Designing a minibinder against a RelE/ParE family toxin from Devosia

The chemical problem at this site is a largely helical surface on which hydrophobic side chains sit among lysines, arginines and a glutamate. A binder has to cover the nonpolar parts while accommodating the flexible, charged groups around them. The target is a RelE/ParE family toxin of a type II toxin-antitoxin system from Devosia, possibly a single domain of it, and the binder is a 64-residue miniprotein. All structures and binding outcomes here come from computation, not from measurement at the bench.

Target sequence: MKQRSVILLESAKRDLRDLTIWLAKEVSPAVARRYVDNVQSRIATLHLGAERGTIRDAGRALRVIGILPRTSLVFSVDDSHVYILRVLHGGQLFEFDDGDDQVDP

Starting binder sequence: SLAELNAAYERLADAFFDNFMGEPGSRRRLREALEVAQRVAGENPSDSDIYKQLKKLIRAVERA

Predicted structure:
């Protein structure tokens, strides 16, 4: 069974931080805590069995999985690591088109 | 200044998020960041969005 280290890239940390802080301010700290705990729990499953989800972006082999009803991860996998690129919320789309760069919602 | 308000906000937000993530030493950094944020907010009242956001964040941290 292959184990991998999970690394939150800066872009994913920023995604998670922004929603977490928004929840704490606009809803409550308790809701923000529960959200972070849920996301951390789901991300932890990727240290075992990270080769899953729909492969997108043929040039980068980025994968997408839904981890919560309104939360998806964009990540890549190599032999030793899982790199979490984005944490998408609320039906947010990550663009994989052949055109220019990624487009933030 | 607005720069001081923004810096206090970012420090507090980072510390609060680190605490949610369970980072080592984050509880103390959060306490320290909260103290600075409270002081900076008290010294720099304004109608700016950053001032209002800082006060919201302070309140959230105090309720946590």
């Amino acid at each position: 069974m292959k184990q991998r280290s999970v690394i939150l890239l800066e872009s994913a940390k920023r995604d998670l931080r922004d929603l977490t802080i928004w929840l704490a301010k606009e809803v409550s700290p308790a809701v923000a805590r529960r959200y972070v705990d849920n996301v951390q729990s789901r991300i932890a499953t990727l240290h075992l069995g990270a080769e899953r989800g729909t492969i997108r972006d043929a040039g980068r082999a980025l994968r997408v999985i839904g981890i919560l009803p309104r939360t998806s991860l964009v990540f890549s996998v190599d032999d030793s690591h899982v790199y979490i690129l984005r944490v998408l919320h609320g039906g947010q789309l990550f663009e994989f088109d052949d055109g220019d760069d990624q487009v933030d919602p | 200044s607005l720069a001081e308000l923004n810096a206090a906000y970012e420090r507090l937000a980072d510390a609060f998020f680190d605490n949610f993530m369970g980072e080592p030493g984050s509880r103390r950094r959060l306490r320290e960041a909260l103290e600075v944020a409270q002081r900076v907010a008290g010294e720099n009242p304004s109608d700016s969005d950053i001032y209002k956001q800082l006060k919201k964040l302070i309140r959230a941290v105090e309720r946590a």

The starting model uses the binder's first and third helices. On the first, Ala13, Phe16, Phe17, Phe20 and Met21 form a nonpolar strip, Glu10 and Asp14 pair with target Arg17, and Tyr9 hydrogen bonds to target Lys25. The third adds Gln53, Lys56, Leu57 and Ala60, followed by the terminal Ala64. Each mutant is built on and compared with the baseline, meaning the best design so far. Substitutions always refer to the binder.

Our calculations indicate that A13V with A64F strongly disfavors complex formation. In the baseline, Ala13 rests against target Ile21 and Ala64 against target Pro29. The mutant has no reliable placement on the target, so its contacts cannot be read. Either larger side chain might crowd a close approach, but the pair does not tell us which.

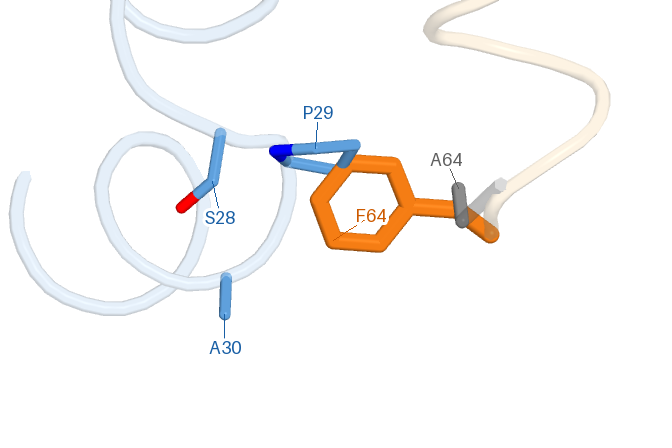
A64F overlaid on the baseline pose near target Ser28, Pro29 and Ala30, with the old side chain in gray, the new one in orange and target residues in blue. Throughout, dashed lines are the polar contacts of just the one model drawn; a bond that most other predictions lack is treated as absent in the text.

For the N19E and A60P mutant, the predicted strength of binding shrinks sharply, and no dependable complex emerges. Asn19, on the first helix, only grazes target Arg33, while Ala60 lies against target Ala24. Glutamate could in principle pair with the arginine, whereas proline lacks the amide hydrogen a helix needs. Distortion of the third helix is plausible, though not isolated here.

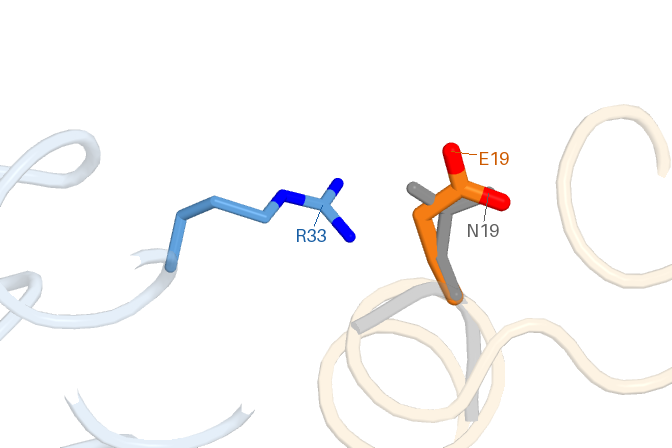
N19E overlaid on the baseline pose beside target Arg33.

One would expect L57A to bind far more weakly than the baseline. Leu57 reaches from the third helix to target Ile21 and Lys25, and with alanine the model finds no convincing arrangement. I infer that a methyl group is too short to cover the isoleucine and the lysine's aliphatic stem.

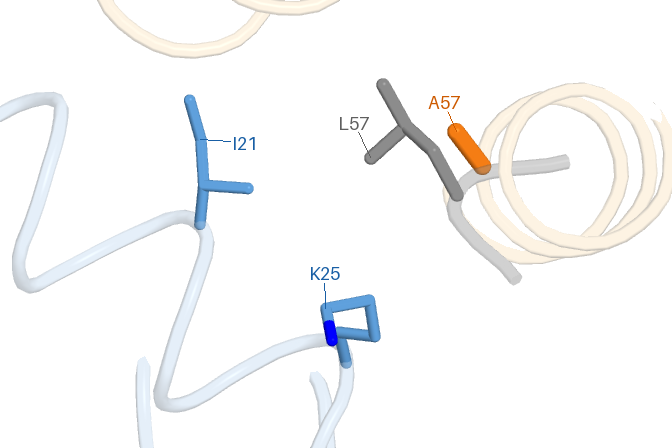
L57A with target Ile21 and Lys25.

The computed binding verdict on N19F with F20L is much worse. Asn19 is peripheral, but Phe20 lies against target Thr20, Ala32, Arg33 and Val36, and its backbone hydrogen bonds to Arg33. The mutant's position is uncertain. Leucine may fill this broad patch less well than a flat ring, although both substitutions arrive together.

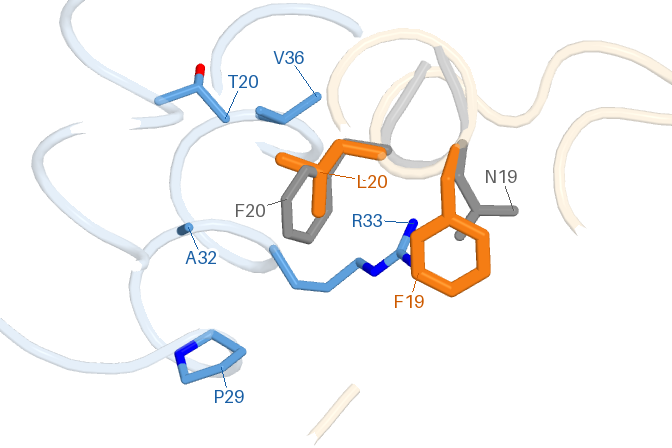
F20L and N19F overlaid on the baseline pose near target Thr20, Pro29, Ala32, Arg33 and Val36.

With Y9E and F20W, predicted binding is weakened relative to the baseline. Glu9 replaces the tyrosine's hydrogen bond to target Lys25 with a salt bridge. Trp20 still meets target Thr20, Ala32 and Arg33, but the Val36 contact and the backbone hydrogen bond are gone. The bulkier indole may seat differently; whatever each substitution contributes, a new salt bridge does not ensure a net gain.

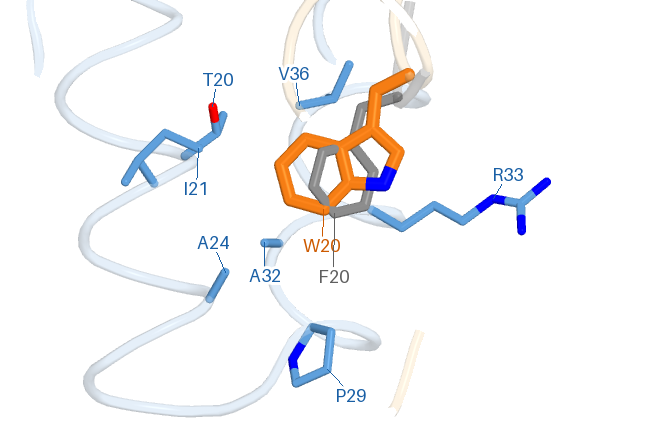
F20W among target Thr20, Ala24, Pro29, Ala32, Arg33 and Val36.

The modelled outcome of A13R with L57R is a severely destabilized complex, with no trustworthy geometry. Both original residues touch target Ile21, and Leu57 also meets Lys25. Long cationic side chains seem poorly suited to a hydrophobic spot flanked by target Arg17 and Lys25, though I cannot apportion the loss.

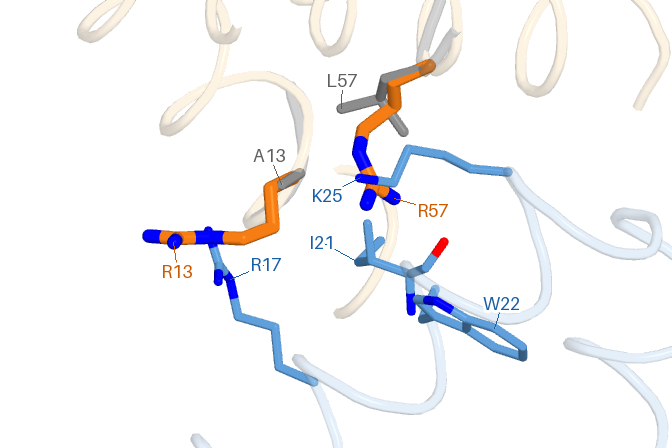
L57R and A13R overlaid on the baseline pose near target Arg17, Ile21, Trp22 and Lys25.

Our calculations indicate that A60I heavily disfavors the complex. Ala60 faces target Ala24, and with isoleucine the binder is no longer placed with confidence. Alanine against alanine lets helices approach closely, so a branched side chain probably has too little room. That would also fit the earlier mutant containing Pro60.

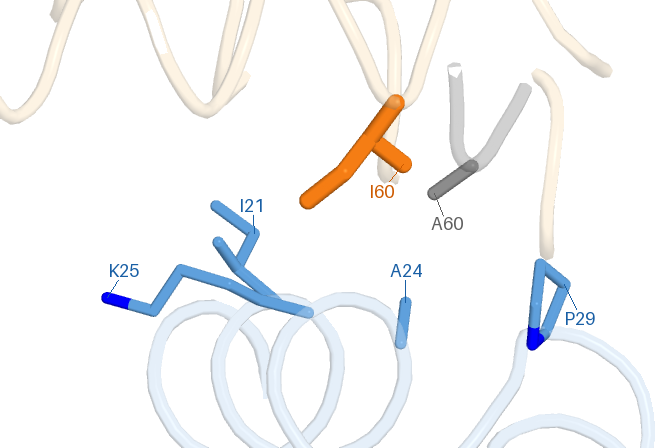
A60I near target Ile21, Ala24, Lys25 and Pro29.

For D14Q with M21I, computed binding strength falls steeply, leaving no interpretable interface. Asp14 normally forms a salt bridge with target Arg17, and Met21 reaches target Leu16 and Gln40. Glutamine gives up the charge, and isoleucine trades a flexible chain for a shorter, branched one. Either could account for the drop.

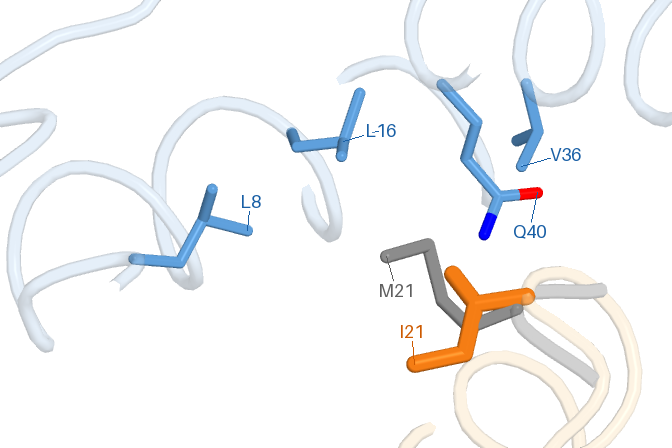
M21I overlaid on the baseline pose near target Leu8, Leu16, Val36 and Gln40.

One would expect E10Q with F20Y to hold the target much more loosely than the baseline. The model offers no secure docking to inspect. Gln10 cannot reproduce the glutamate's salt bridge to target Arg17, while Tyr20 adds a hydroxyl to the ring that sits by target Ala32 and Val36. Lost charge pairing and an awkwardly placed polar group are both candidates.

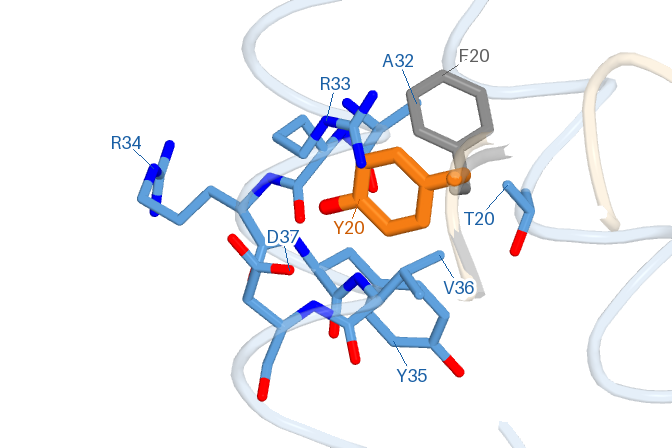
F20Y overlaid on the baseline pose near target Thr20, Ala32, Arg33, Val36 and Asp37.

The predicted verdict on L57Q is far poorer binding, again without a credible complex. Glutamine has roughly the reach of leucine, but would present an amide to target Ile21 and the stem of Lys25. Taken with the alanine and arginine mutants, this suggests that position 57 needs both bulk and nonpolar character.

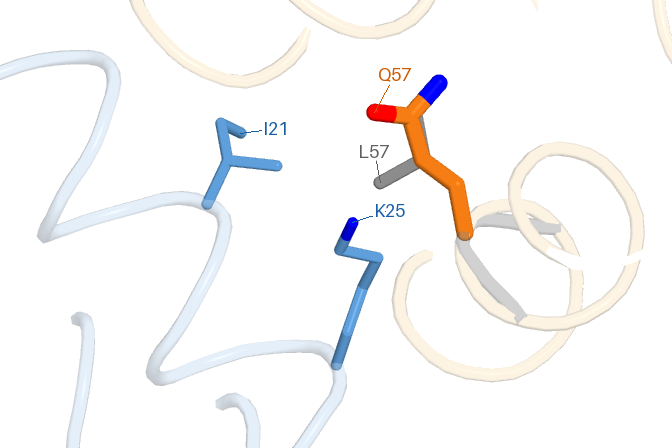
L57Q overlaid on the baseline pose beside target Ile21 and Lys25.

For Q53M, the computed call is weaker binding than the baseline. Gln53 hydrogen bonds to target Lys25 from the third helix, whereas Met53 only brushes it. A thioether is a poor substitute for an amide oxygen, so the lysine's charged tip probably wants a polar partner here.

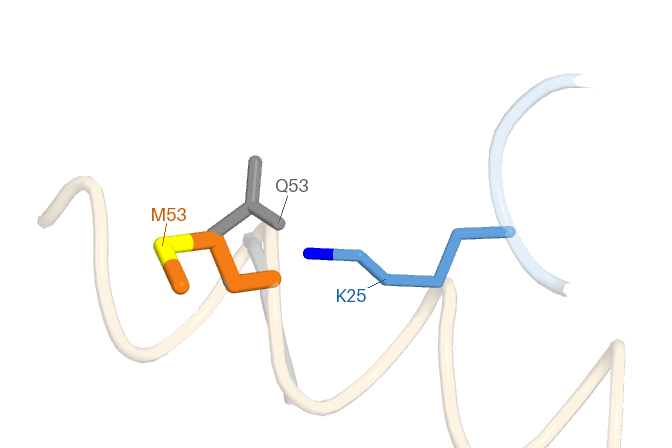
Q53M beside target Lys25.

Y9W is predicted to destabilize the complex greatly. Tyr9 hydrogen bonds to target Lys25, and the tryptophan mutant settles into no well-supported position. The indole is larger and has no oxygen to accept that bond. Since the Glu9 mutant does retain a link to the lysine, an oxygen partner may matter.

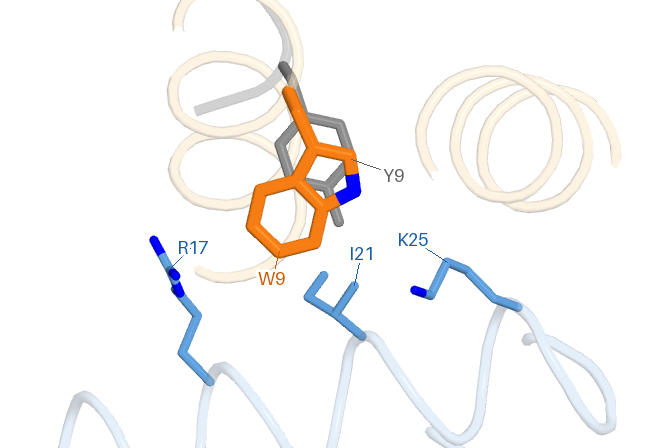
Y9W near target Arg17, Ile21 and Lys25.

Our calculations indicate that F17L markedly disfavors association. Phe17, on the first helix, lies across target Leu16, Arg17 and Thr20. Leucine keeps the hydrophobic character with less surface, but the mutant's placement is too uncertain for contacts to explain the loss in this background.

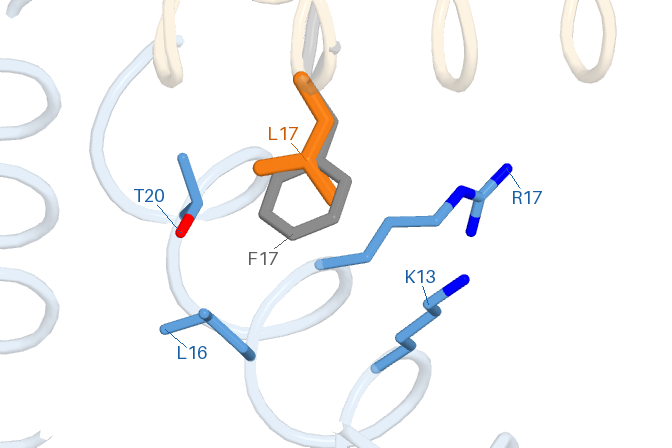
F17L overlaid on the baseline pose near target Lys13, Leu16, Arg17 and Thr20.

For A13E with M21K, modelled binding strength drops a long way, and the complex is poorly defined. The substitutions put charges where Ala13 meets target Ile21 and where Met21 meets target Leu16 and Gln40. Shielding either charge from water could be costly, but their effects cannot be separated.

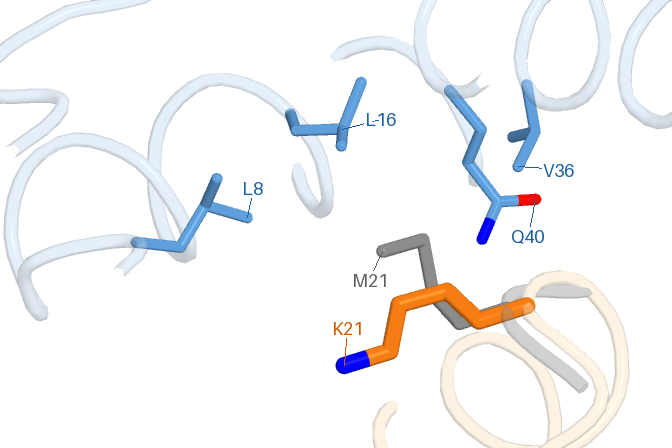
M21K overlaid on the baseline pose near target Leu8, Leu16, Val36 and Gln40.

One would expect N19F to bind more tightly than the baseline. Like the asparagine, Phe19 makes only glancing contact with target Arg33. The visible gain is next door, where binder Phe20 now also touches target Ala24 and Pro29, so the benefit appears indirect, perhaps through how the helix end sits. This also points to F20L as the likelier liability in the earlier pairing. N19F is carried forward into the baseline.

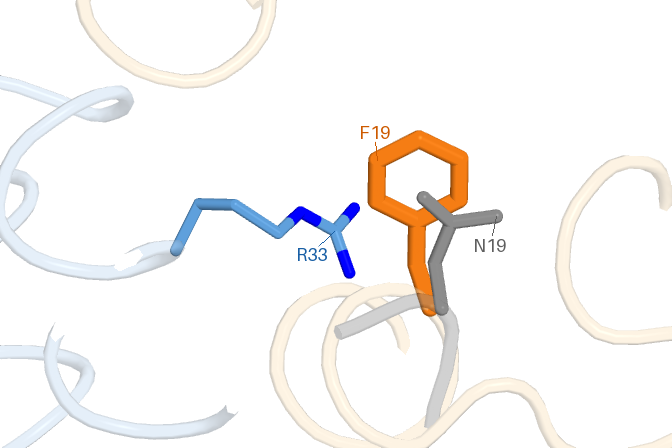
N19F beside target Arg33.

The computed verdict on F17Y is worse binding than the new baseline. Tyr17 lies against the same target residues as the phenylalanine, Leu16, Arg17 and Thr20, so the contacts do not explain the decline. The hydroxyl may lose water without finding a partner. The baseline keeps Phe17.

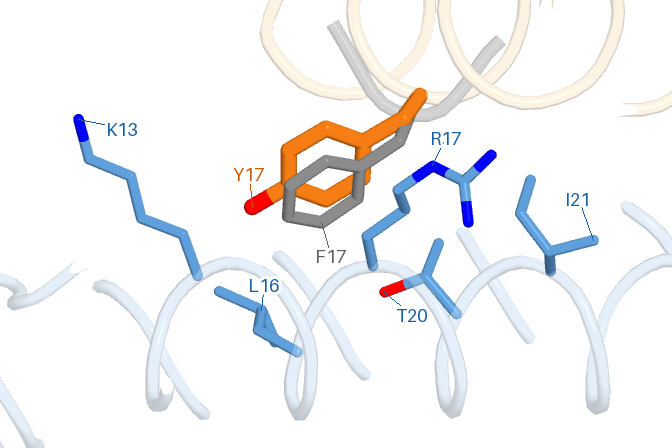
F17Y among target Lys13, Leu16, Arg17, Thr20 and Ile21.

With K56E, predicted binding is essentially unchanged. Lys56 rests on target Lys25 and Glu26 and forms a salt bridge with the latter, whereas Glu56 puts like charges close together. Meanwhile, binder Met21 gains a backbone hydrogen bond to target Gln40. That may compensate, or the original ion pair may simply be worth little. The substitution is not retained.

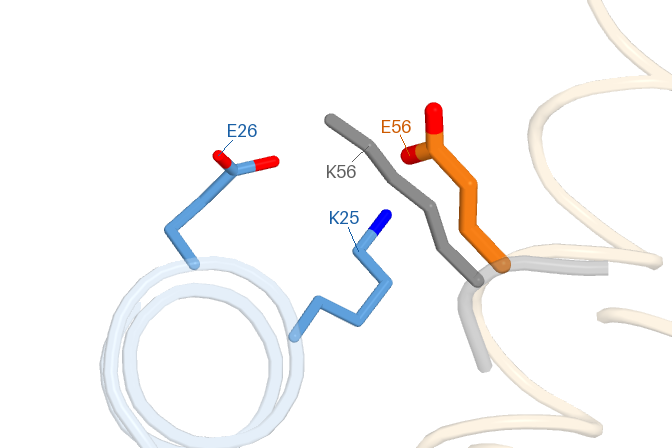
K56E beside target Lys25 and Glu26.

The modelled outcome of F17L with S46R is a more stable complex. Leu17 keeps the contacts with target Leu16, Arg17 and Thr20 and adds Lys13, which also gains a salt bridge from binder Asp18. Position 46, in a loop, has no persistent target contact as serine or arginine. F17L alone fares very badly in the starting design, so its effect seems to depend on Phe19, Arg46 or both, and neither new substitution can take sole credit. Both are carried forward.

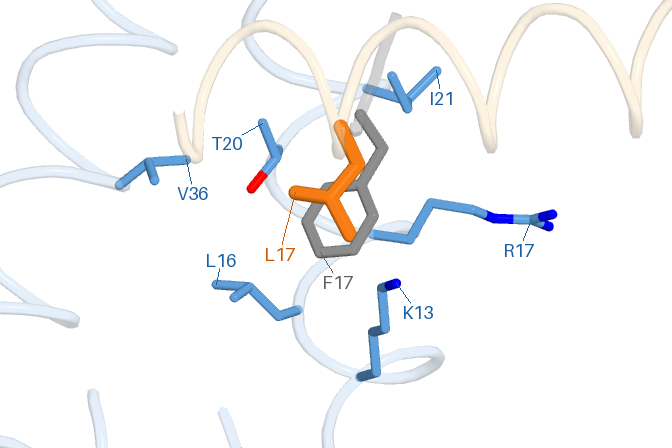
F17L among target Lys13, Leu16, Arg17, Thr20, Ile21 and Val36.

The best design overall therefore combines F17L, N19F and S46R. It is predicted to bind far better than the starting design, with a confidently modelled interface.

Final binder sequence: SLAELNAAYERLADAFLDFFMGEPGSRRRLREALEVAQRVAGENPRDSDIYKQLKKLIRAVERA

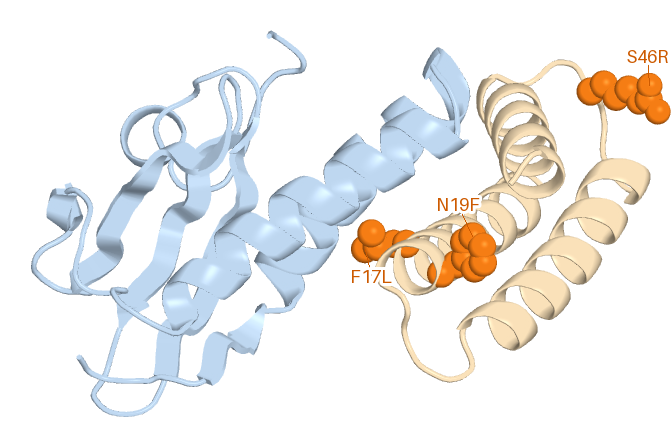
The whole final complex, with the target in pale blue, the binder in pale orange and side chains that differ from the start as orange spheres.

For this target, the predictions favor a closely fitted nonpolar core. On the binder, that means Leu57 over target Ile21 and Lys25, a small Ala60 against target Ala24, and Phe20 across the patch from target Thr20 to Val36, with Phe19 beside it. Position 17 prefers phenylalanine to tyrosine, and leucine succeeds only alongside Phe19 and Arg46. Ala13, Met21 and Ala64 are worth keeping, although they, like Phe20, are changed only in pairs. Phe16 touches target Ile21 and Ala24 but is untested.

Around that core, the predictions favor oxygen-bearing partners for the target's basic residues: Tyr9 and Gln53 for Lys25 and, on less direct evidence, Glu10 and Asp14 for Arg17 and Asp18 for Lys13. Position 56 tolerates a charge reversal. They argue against shortening position 57 or making it polar, putting isoleucine or proline at 60, introducing charge into the nonpolar strip, and replacing the hydrogen-bond partners of target Lys25 with hydrophobic side chains.